Interviewer: What surface does this antibody Fv cover?

Designer: A largely helical patch, with adjoining loops, on a POTRA domain of the Arabidopsis thaliana chloroplast protein TOC75-3. Every structure and outcome here is a computed prediction, not a laboratory measurement.

Interviewer: The target sequence is: TWQSADRFRCINVGLMVQSKPIEMDSDMTDKEKLEYYRSLEKDYKRRIDRARPCLLPAPVYGEVMQMLRDQGKVSARLLQRIRDRVQKWYHDEGYACAQVVNFGNLNTKEVVCEVVEG

The starting design is: VH: QVQLQESGPGLVKPSQTLSLTCSFSGFSLSTRPVGLGWIRQPSGKGLEWLAYIYGPRTRYYNPSLKSRLTISKDTSKNQVSLKITSVTAADTAVYFCARGTGNGYDYWGQGTLVTVSS VL: DIQMTQSTSSLSASVGDRVTITCRASQRVDSFVAWYQQKPGKAVKLLIYYADELESGVPSRFSGSGSGTDYTLTISSLQQEDFATYFCQQSFSASFTFGQGTKLEIK

Predicted structure:
């Protein structure tokens, strides 16, 4: 499980979701590992600041915010509920191939949902 | 420049169907994340939200009026329409259309008065 | 349905005053609140969205604040042109409910 969250952001990541993660060097010290993770976090923040928002209408954001409020801590089960709700809206709207492909910022109070809208 | 203009019948008899059209320019409903809503205001009273259309299939209706309301769009004509069935004197109001950007209506038409009278 | 309550229907003030208009939601709306200004003969104008974001072209004397269920619109130094009716609206749920309005009048 992750910490509790009270904010939700949904971004349209297009085809860029397929970027490969950078592999960590197995010989890194604990200090080097921490600095690497901080760098990844900083890069992610820049990417989400530049990303286009999802097409979701405000009431769907409200439903997700209610889920976060009701659950306290973020869990894999909660993330699956959020994925299902976001994908349902897209599929009902006619975006049959739309997928939630990732959740980011899980160590923060703002859960980021990443969608390929198709 | 964004413009919206309501048109309607002016006078409608009780039990008939009220049809309203919003013609707009300076934007497209295919531009994301923009939708269009209808709001009414009886003389000397507050604003009452009626309906909102967003994307190909997302339509929201005021729950207390839902059985009587239909919102539709014709994107080729840059028009959105609202129908209200079985009107009574309580439906007498100024009717506005407005553009919604997901968290508020940033442009409104001037409104059109509809009077329900026998 | 989420009710939006503006407890004050009419408020008197003088030019130069600081004015605060309140809006309470019947449940949390988590900053999905907009504020509008209505004057006779003019199109309704969006002032604030997301509870505290100033709409482009709106004078900086207008500001919004609040969280959860309690929201306010503040005019820091009232001008002659600010006498109007002000409405809050929630967009957290698919009922998009407006408050009843607060009429701001010259004292």

Designer: Numbering is sequential along each chain. Binder residues carry VH or VL, and all others belong to the target.

Interviewer: The first round is VH Thr58Phe, in CDR-H2, where threonine hydrogen-bonds to Trp89 and Glu93. A help, a hindrance, or neither?

Designer: A large predicted hindrance. No reliable pose emerges, perhaps because phenylalanine is bulky and cannot replace the hydroxyl's bonds.

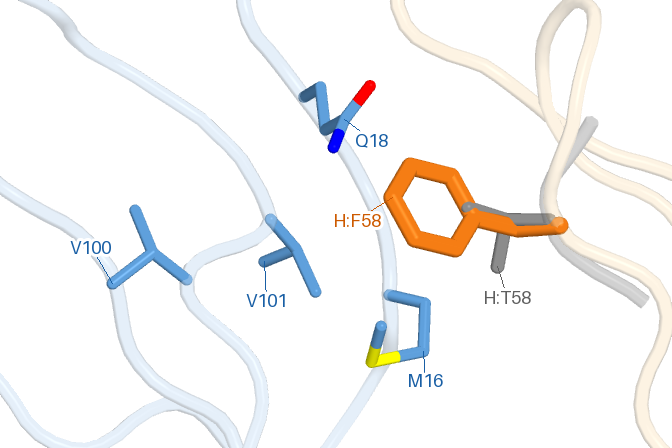
VH Thr58Phe, with the old binder overlaid on the new pose: old side chain gray, new orange, and target Met16, Gln18, Val100 and Val101 blue. Each close-up shows one of several predicted models, with close polar atoms joined by dashes; the text follows the consensus of the predictions, so the two can differ.

Interviewer: VH Tyr54 bonds to Leu55's backbone and rests against Leu55, Pro57 and Trp89. Is VH Tyr54Leu good or bad news?

Designer: Bad: predicted binding suffers greatly, and the binder's placement becomes uncertain. Leucine presumably replaces neither the broad ring nor its hydroxyl.

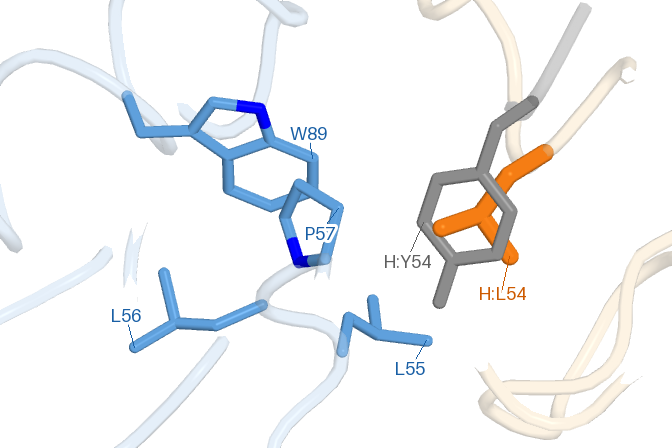
VH Tyr54Leu with target Leu55, Pro57 and Trp89.

Interviewer: In CDR-L1, VH's partner chain sets VL Arg28 against the similarly charged Arg69. How should VL Arg28Leu affect complex formation?

Designer: It is predicted to be about unaffected. Leucine still touches Arg69, so the repulsion probably costs little.

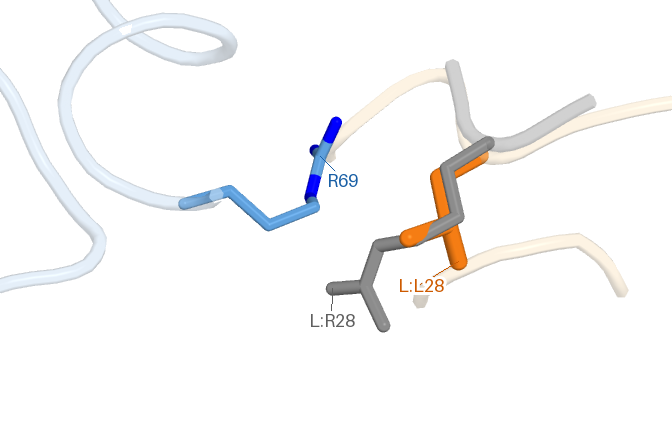
VL Arg28Leu with target Arg69.

Interviewer: VL Ser93, in CDR-L3, only grazes Pro59. Your verdict on VL Ser93Ala?

Designer: Neither help nor hindrance is predicted. Alanine stays just as peripheral, suggesting the hydroxyl is dispensable.

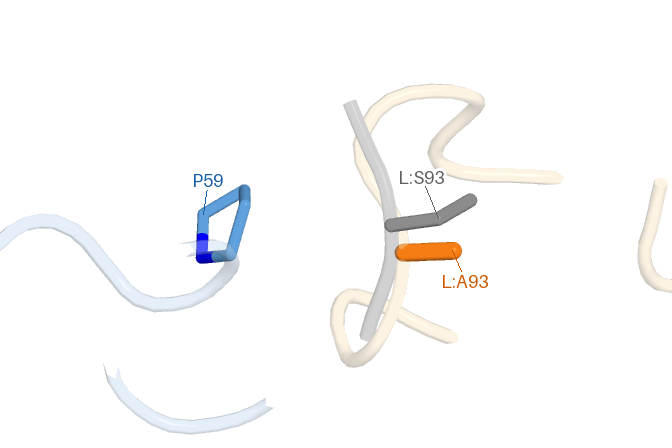
VL Ser93Ala with target Pro59.

Interviewer: VL Arg28Gln again replaces the arginine beside Arg69. Good or bad news?

Designer: Neutral, as modelled. Glutamine keeps that contact, while some VH contacts drop away. Removing the charge again brings no gain, so the start remains the working design.

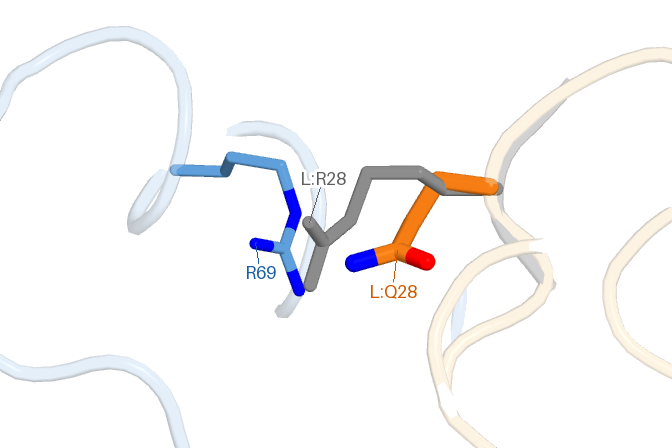
VL Arg28Gln with target Arg69.

Interviewer: VH Pro56 leans on Glu93. What do you predict for VH Pro56Arg?

Designer: Complex formation is predicted to be favoured, and this becomes the working design. Arginine touches Glu93 and Tyr95, bonds to Gly94's backbone, and uses its own backbone to bond to Glu93. That last bond may be the key, since proline has no amide hydrogen to donate.

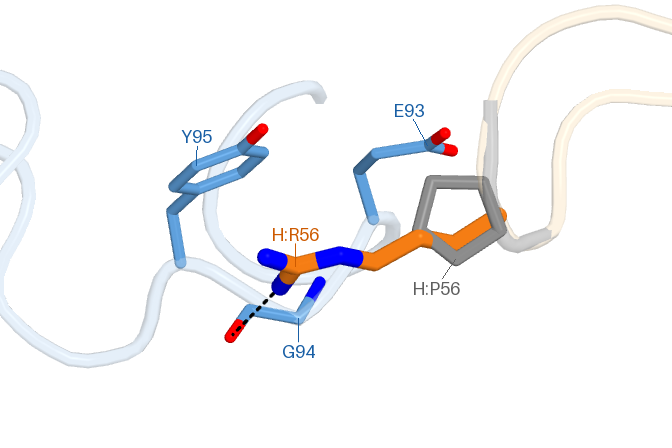
VH Pro56Arg with target Glu93, Gly94 and Tyr95.

Interviewer: With that arginine reaching Glu93, Gly94 and Tyr95, does VH Arg56Thr help or hinder?

Designer: Neither, by prediction, so arginine stays. Threonine keeps the backbone bond and adds bonding of its own to Glu93. The backbone seems to matter more than the charge.

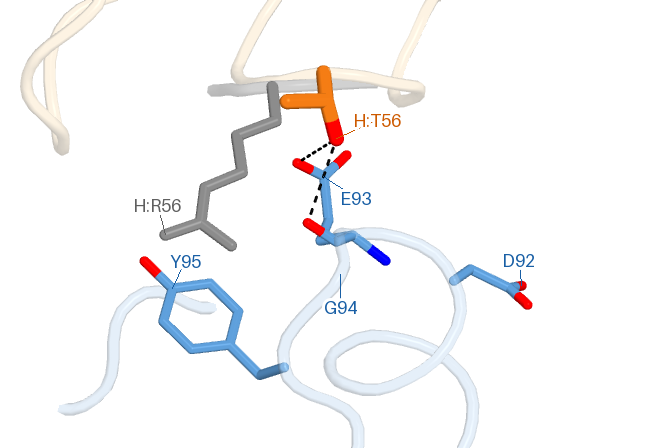
VH Arg56Thr with target Asp92, Glu93, Gly94 and Tyr95.

Interviewer: Now VH Arg57Lys, VL Ser31Pro and VL Phe92Tyr together. The arginine bonds to Asp92 and Glu93, the serine has no lasting contact, and the phenylalanine touches Gly62. Good or bad news?

Designer: Good: predicted binding rises, and all three carry forward. Lysine keeps only its backbone bond to Glu93, and proline meets Met65. Tyrosine lies along Gly62, Met65 and Gln66, hydrogen-bonding to Gly62, Gln66 and Arg69. VL Gln27 also gains a bond to Gln66, and VL Arg28 a salt bridge to Asp6. Broader VL contact may explain the gain, but no substitution can take sole credit.

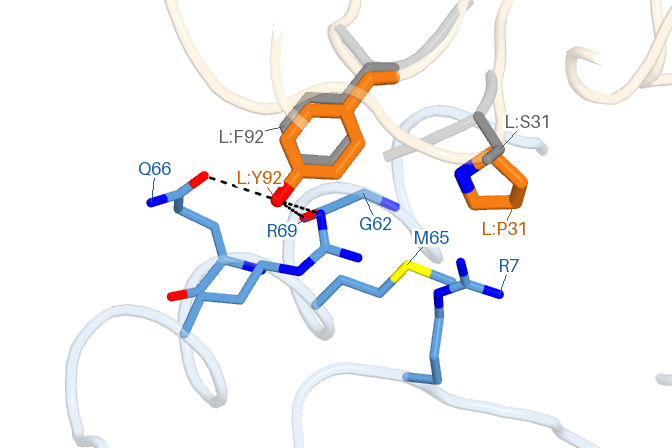
VL Phe92Tyr and VL Ser31Pro with target Arg7, Gly62, Met65, Gln66 and Arg69.

Interviewer: Predict VH Thr58Val with VL Pro31Leu and VL Ser93Leu. Threonine bonds to Trp89 and Glu93, proline touches Met65, and serine skims Pro59.

Designer: Complex formation is predicted to be strongly disfavoured, with no dependable pose. Valine is threonine's size but lacks its hydroxyl, which makes that loss a suspect, though either leucine could contribute.

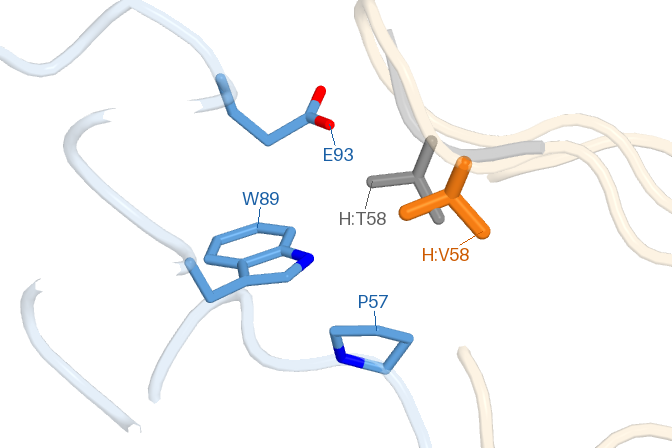
VH Thr58Val with target Pro57, Trp89 and Glu93.

Interviewer: VH Arg56 now touches Glu93 and bonds to it through the backbone. Your verdict on VH Arg56Ile?

Designer: No real predicted difference. Isoleucine preserves both interactions, supporting the idea that the earlier gain comes from removing proline.

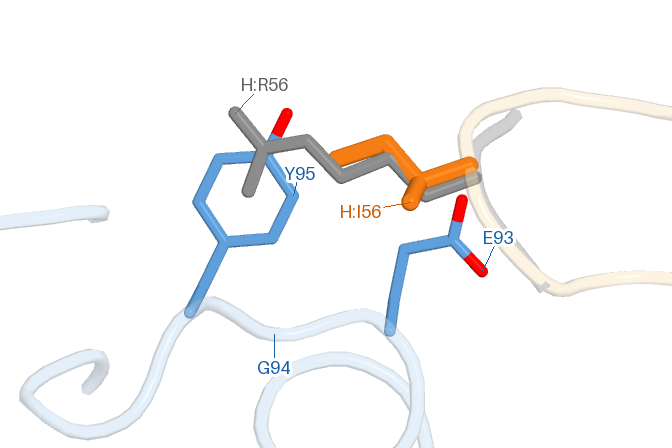
VH Arg56Ile with target Glu93, Gly94 and Tyr95.

Interviewer: This round combines VH Lys57Asn, VH Tyr60Phe and VL Tyr92Ile. Lysine's backbone bonds to Glu93, the VH tyrosine covers Pro57 and Pro59, and the VL tyrosine engages Gly62, Met65, Gln66 and Arg69. Good or bad news?

Designer: Bad: modelled binding falls sharply. Both VH replacements keep their contacts, and asparagine adds a bond to Asp92, but isoleucine reaches only Gly62. Losing the VL ring is the likeliest cause, although it isn't isolated.

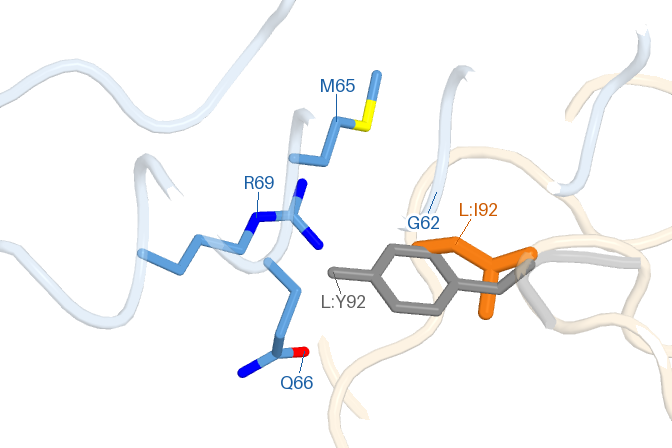
VL Tyr92Ile with target Gly62, Met65, Gln66 and Arg69.

Interviewer: VH Gly55 hardly reaches Glu93. What is expected of VH Gly55Tyr?

Designer: Complex formation is predicted to change little, so glycine stays. Tyrosine contacts Leu55 and bonds to Tyr95, but the added contacts bring no clear benefit, for no evident reason.

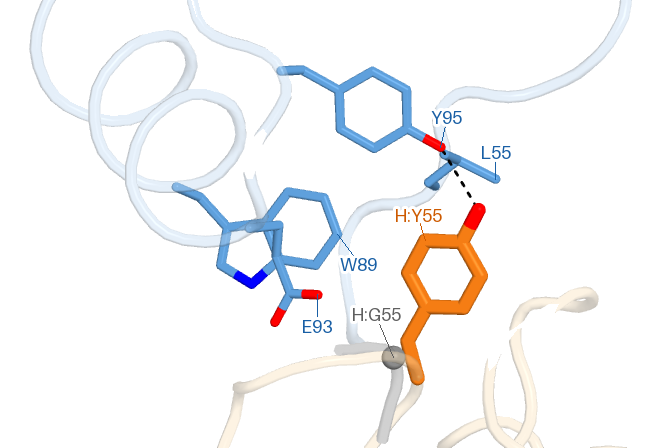
VH Gly55Tyr with target Leu55, Trp89, Glu93 and Tyr95.

Interviewer: Take VL Phe32Leu, VL Ala94Gly and VL Phe96Val together. The first position touches Ala58, Tyr61 and Met65, and the others touch Pro59. Help, hindrance, or neither?

Designer: Neither, as computed, and the set isn't kept. Leucine retains Ala58 and Met65, while glycine and valine largely let go of Pro59. Those contacts may be minor, or opposing effects may cancel.

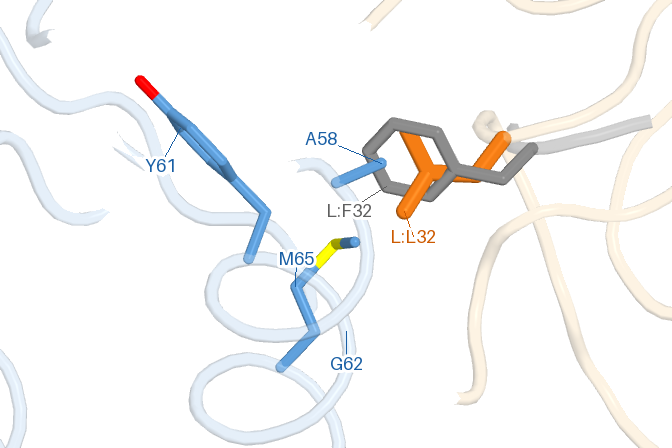
VL Phe32Leu with target Ala58, Tyr61 and Met65.

Interviewer: VH Tyr60 spans Pro57 and Pro59. Is VH Tyr60Ile good or bad news?

Designer: Bad: predicted binding suffers. Isoleucine reaches only Pro59. A flat aromatic face probably suits these proline rings better than a short branched chain.

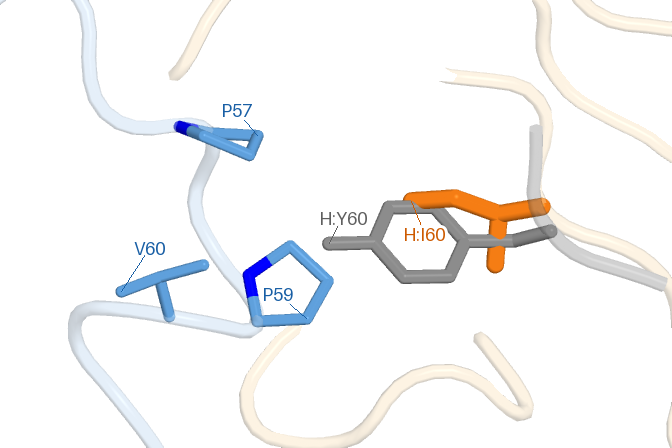
VH Tyr60Ile with target Pro57, Pro59 and Val60.

Interviewer: Predict VL Phe32Leu alone, replacing the ring against Ala58, Tyr61 and Met65.

Designer: Complex formation is predicted to be slightly favoured, so leucine joins the working design. It touches only Met65, and the contacts don't explain the gain.

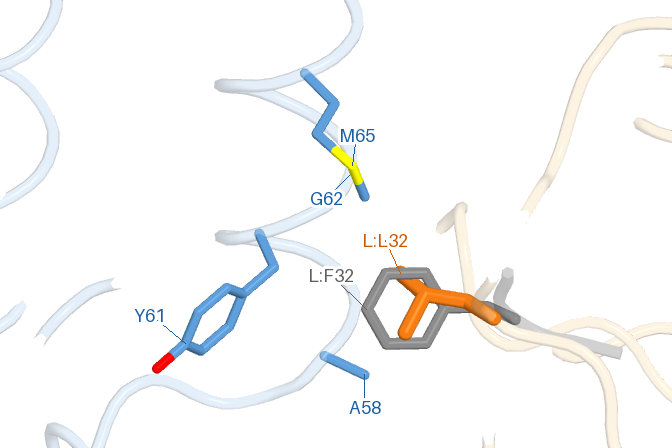
VL Phe32Leu with target Ala58, Tyr61, Gly62 and Met65.

Interviewer: VL Pro31 now sits against Arg7 and Met65. Your verdict on VL Pro31Tyr?

Designer: A large predicted hindrance. Tyrosine keeps Arg7 but loses Met65, while VL Gln27 loses its bond to Gln66 and VL Arg28 its salt bridge to Asp6. Compact, rigid proline may hold this loop in a useful shape.

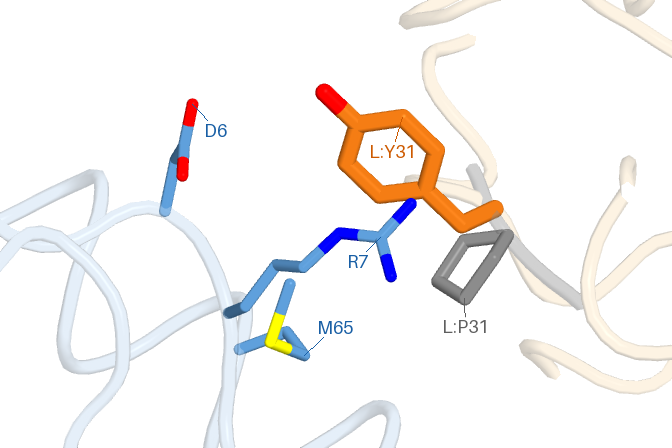
VL Pro31Tyr with target Asp6, Arg7 and Met65.

Interviewer: VL Tyr92 lies on Gly62, Met65 and Gln66, bonding to Gln66 and Arg69. Is VL Tyr92Phe good or bad news?

Designer: Neutral for predicted binding, so tyrosine stays. Phenylalanine loses the hydrogen bonds but covers the same surface, suggesting the ring matters more than the hydroxyl.

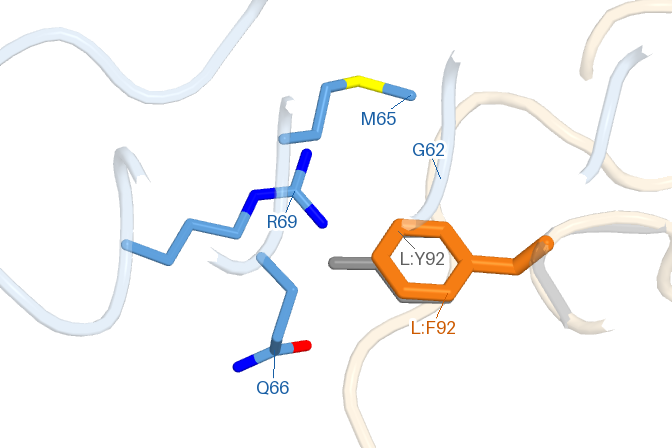
VL Tyr92Phe with target Gly62, Met65, Gln66 and Arg69.

Interviewer: Which design comes out best overall?

Designer: The one carrying VH Pro56Arg, VH Arg57Lys, VL Ser31Pro, VL Phe32Leu and VL Phe92Tyr. It is predicted to bind far better than the start, with a confidently modelled interface.

Its sequence is: VH: QVQLQESGPGLVKPSQTLSLTCSFSGFSLSTRPVGLGWIRQPSGKGLEWLAYIYGRKTRYYNPSLKSRLTISKDTSKNQVSLKITSVTAADTAVYFCARGTGNGYDYWGQGTLVTVSS VL: DIQMTQSTSSLSASVGDRVTITCRASQRVDPLVAWYQQKPGKAVKLLIYYADELESGVPSRFSGSGSGTDYTLTISSLQQEDFATYFCQQSYSASFTFGQGTKLEIK

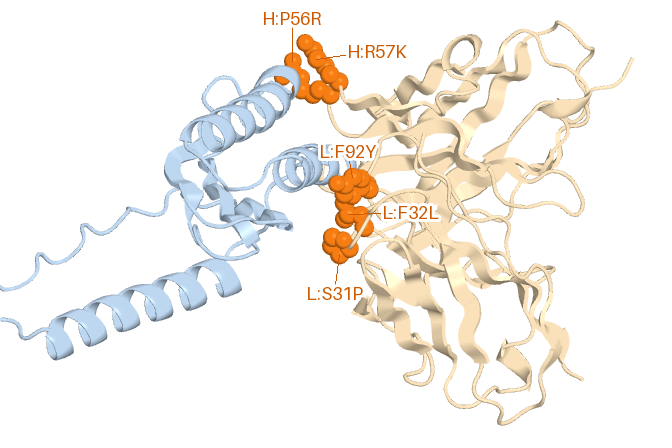
The final complex, target pale blue and binder pale orange, with side chains that differ from the start as orange spheres.

Interviewer: So what does this target want from a binder?

Designer: In VH, the predictions favour a CDR-H2 that hydrogen-bonds to Trp89 and Glu93. That means a small hydroxyl-bearing threonine at VH 58 and an available backbone amide at VH 56, where arginine, threonine and isoleucine all serve. They also favour tyrosine at VH 54, reaching Leu55's backbone, and an aromatic ring at VH 60 across Pro57 and Pro59.

In VL, they favour covering the helix around Met65, with proline at VL 31, tyrosine or phenylalanine at VL 92 and, slightly, leucine at VL 32. VL Asp30, never varied, supplies salt bridges to Arg7 and Arg69.

They argue against bulky rings at VH 58 or VL 31, proline at VH 56, and aliphatic replacements for the rings at VH 54, VH 60 and probably VL 92. Extra contacts alone, as at VH 55, need not improve predicted binding.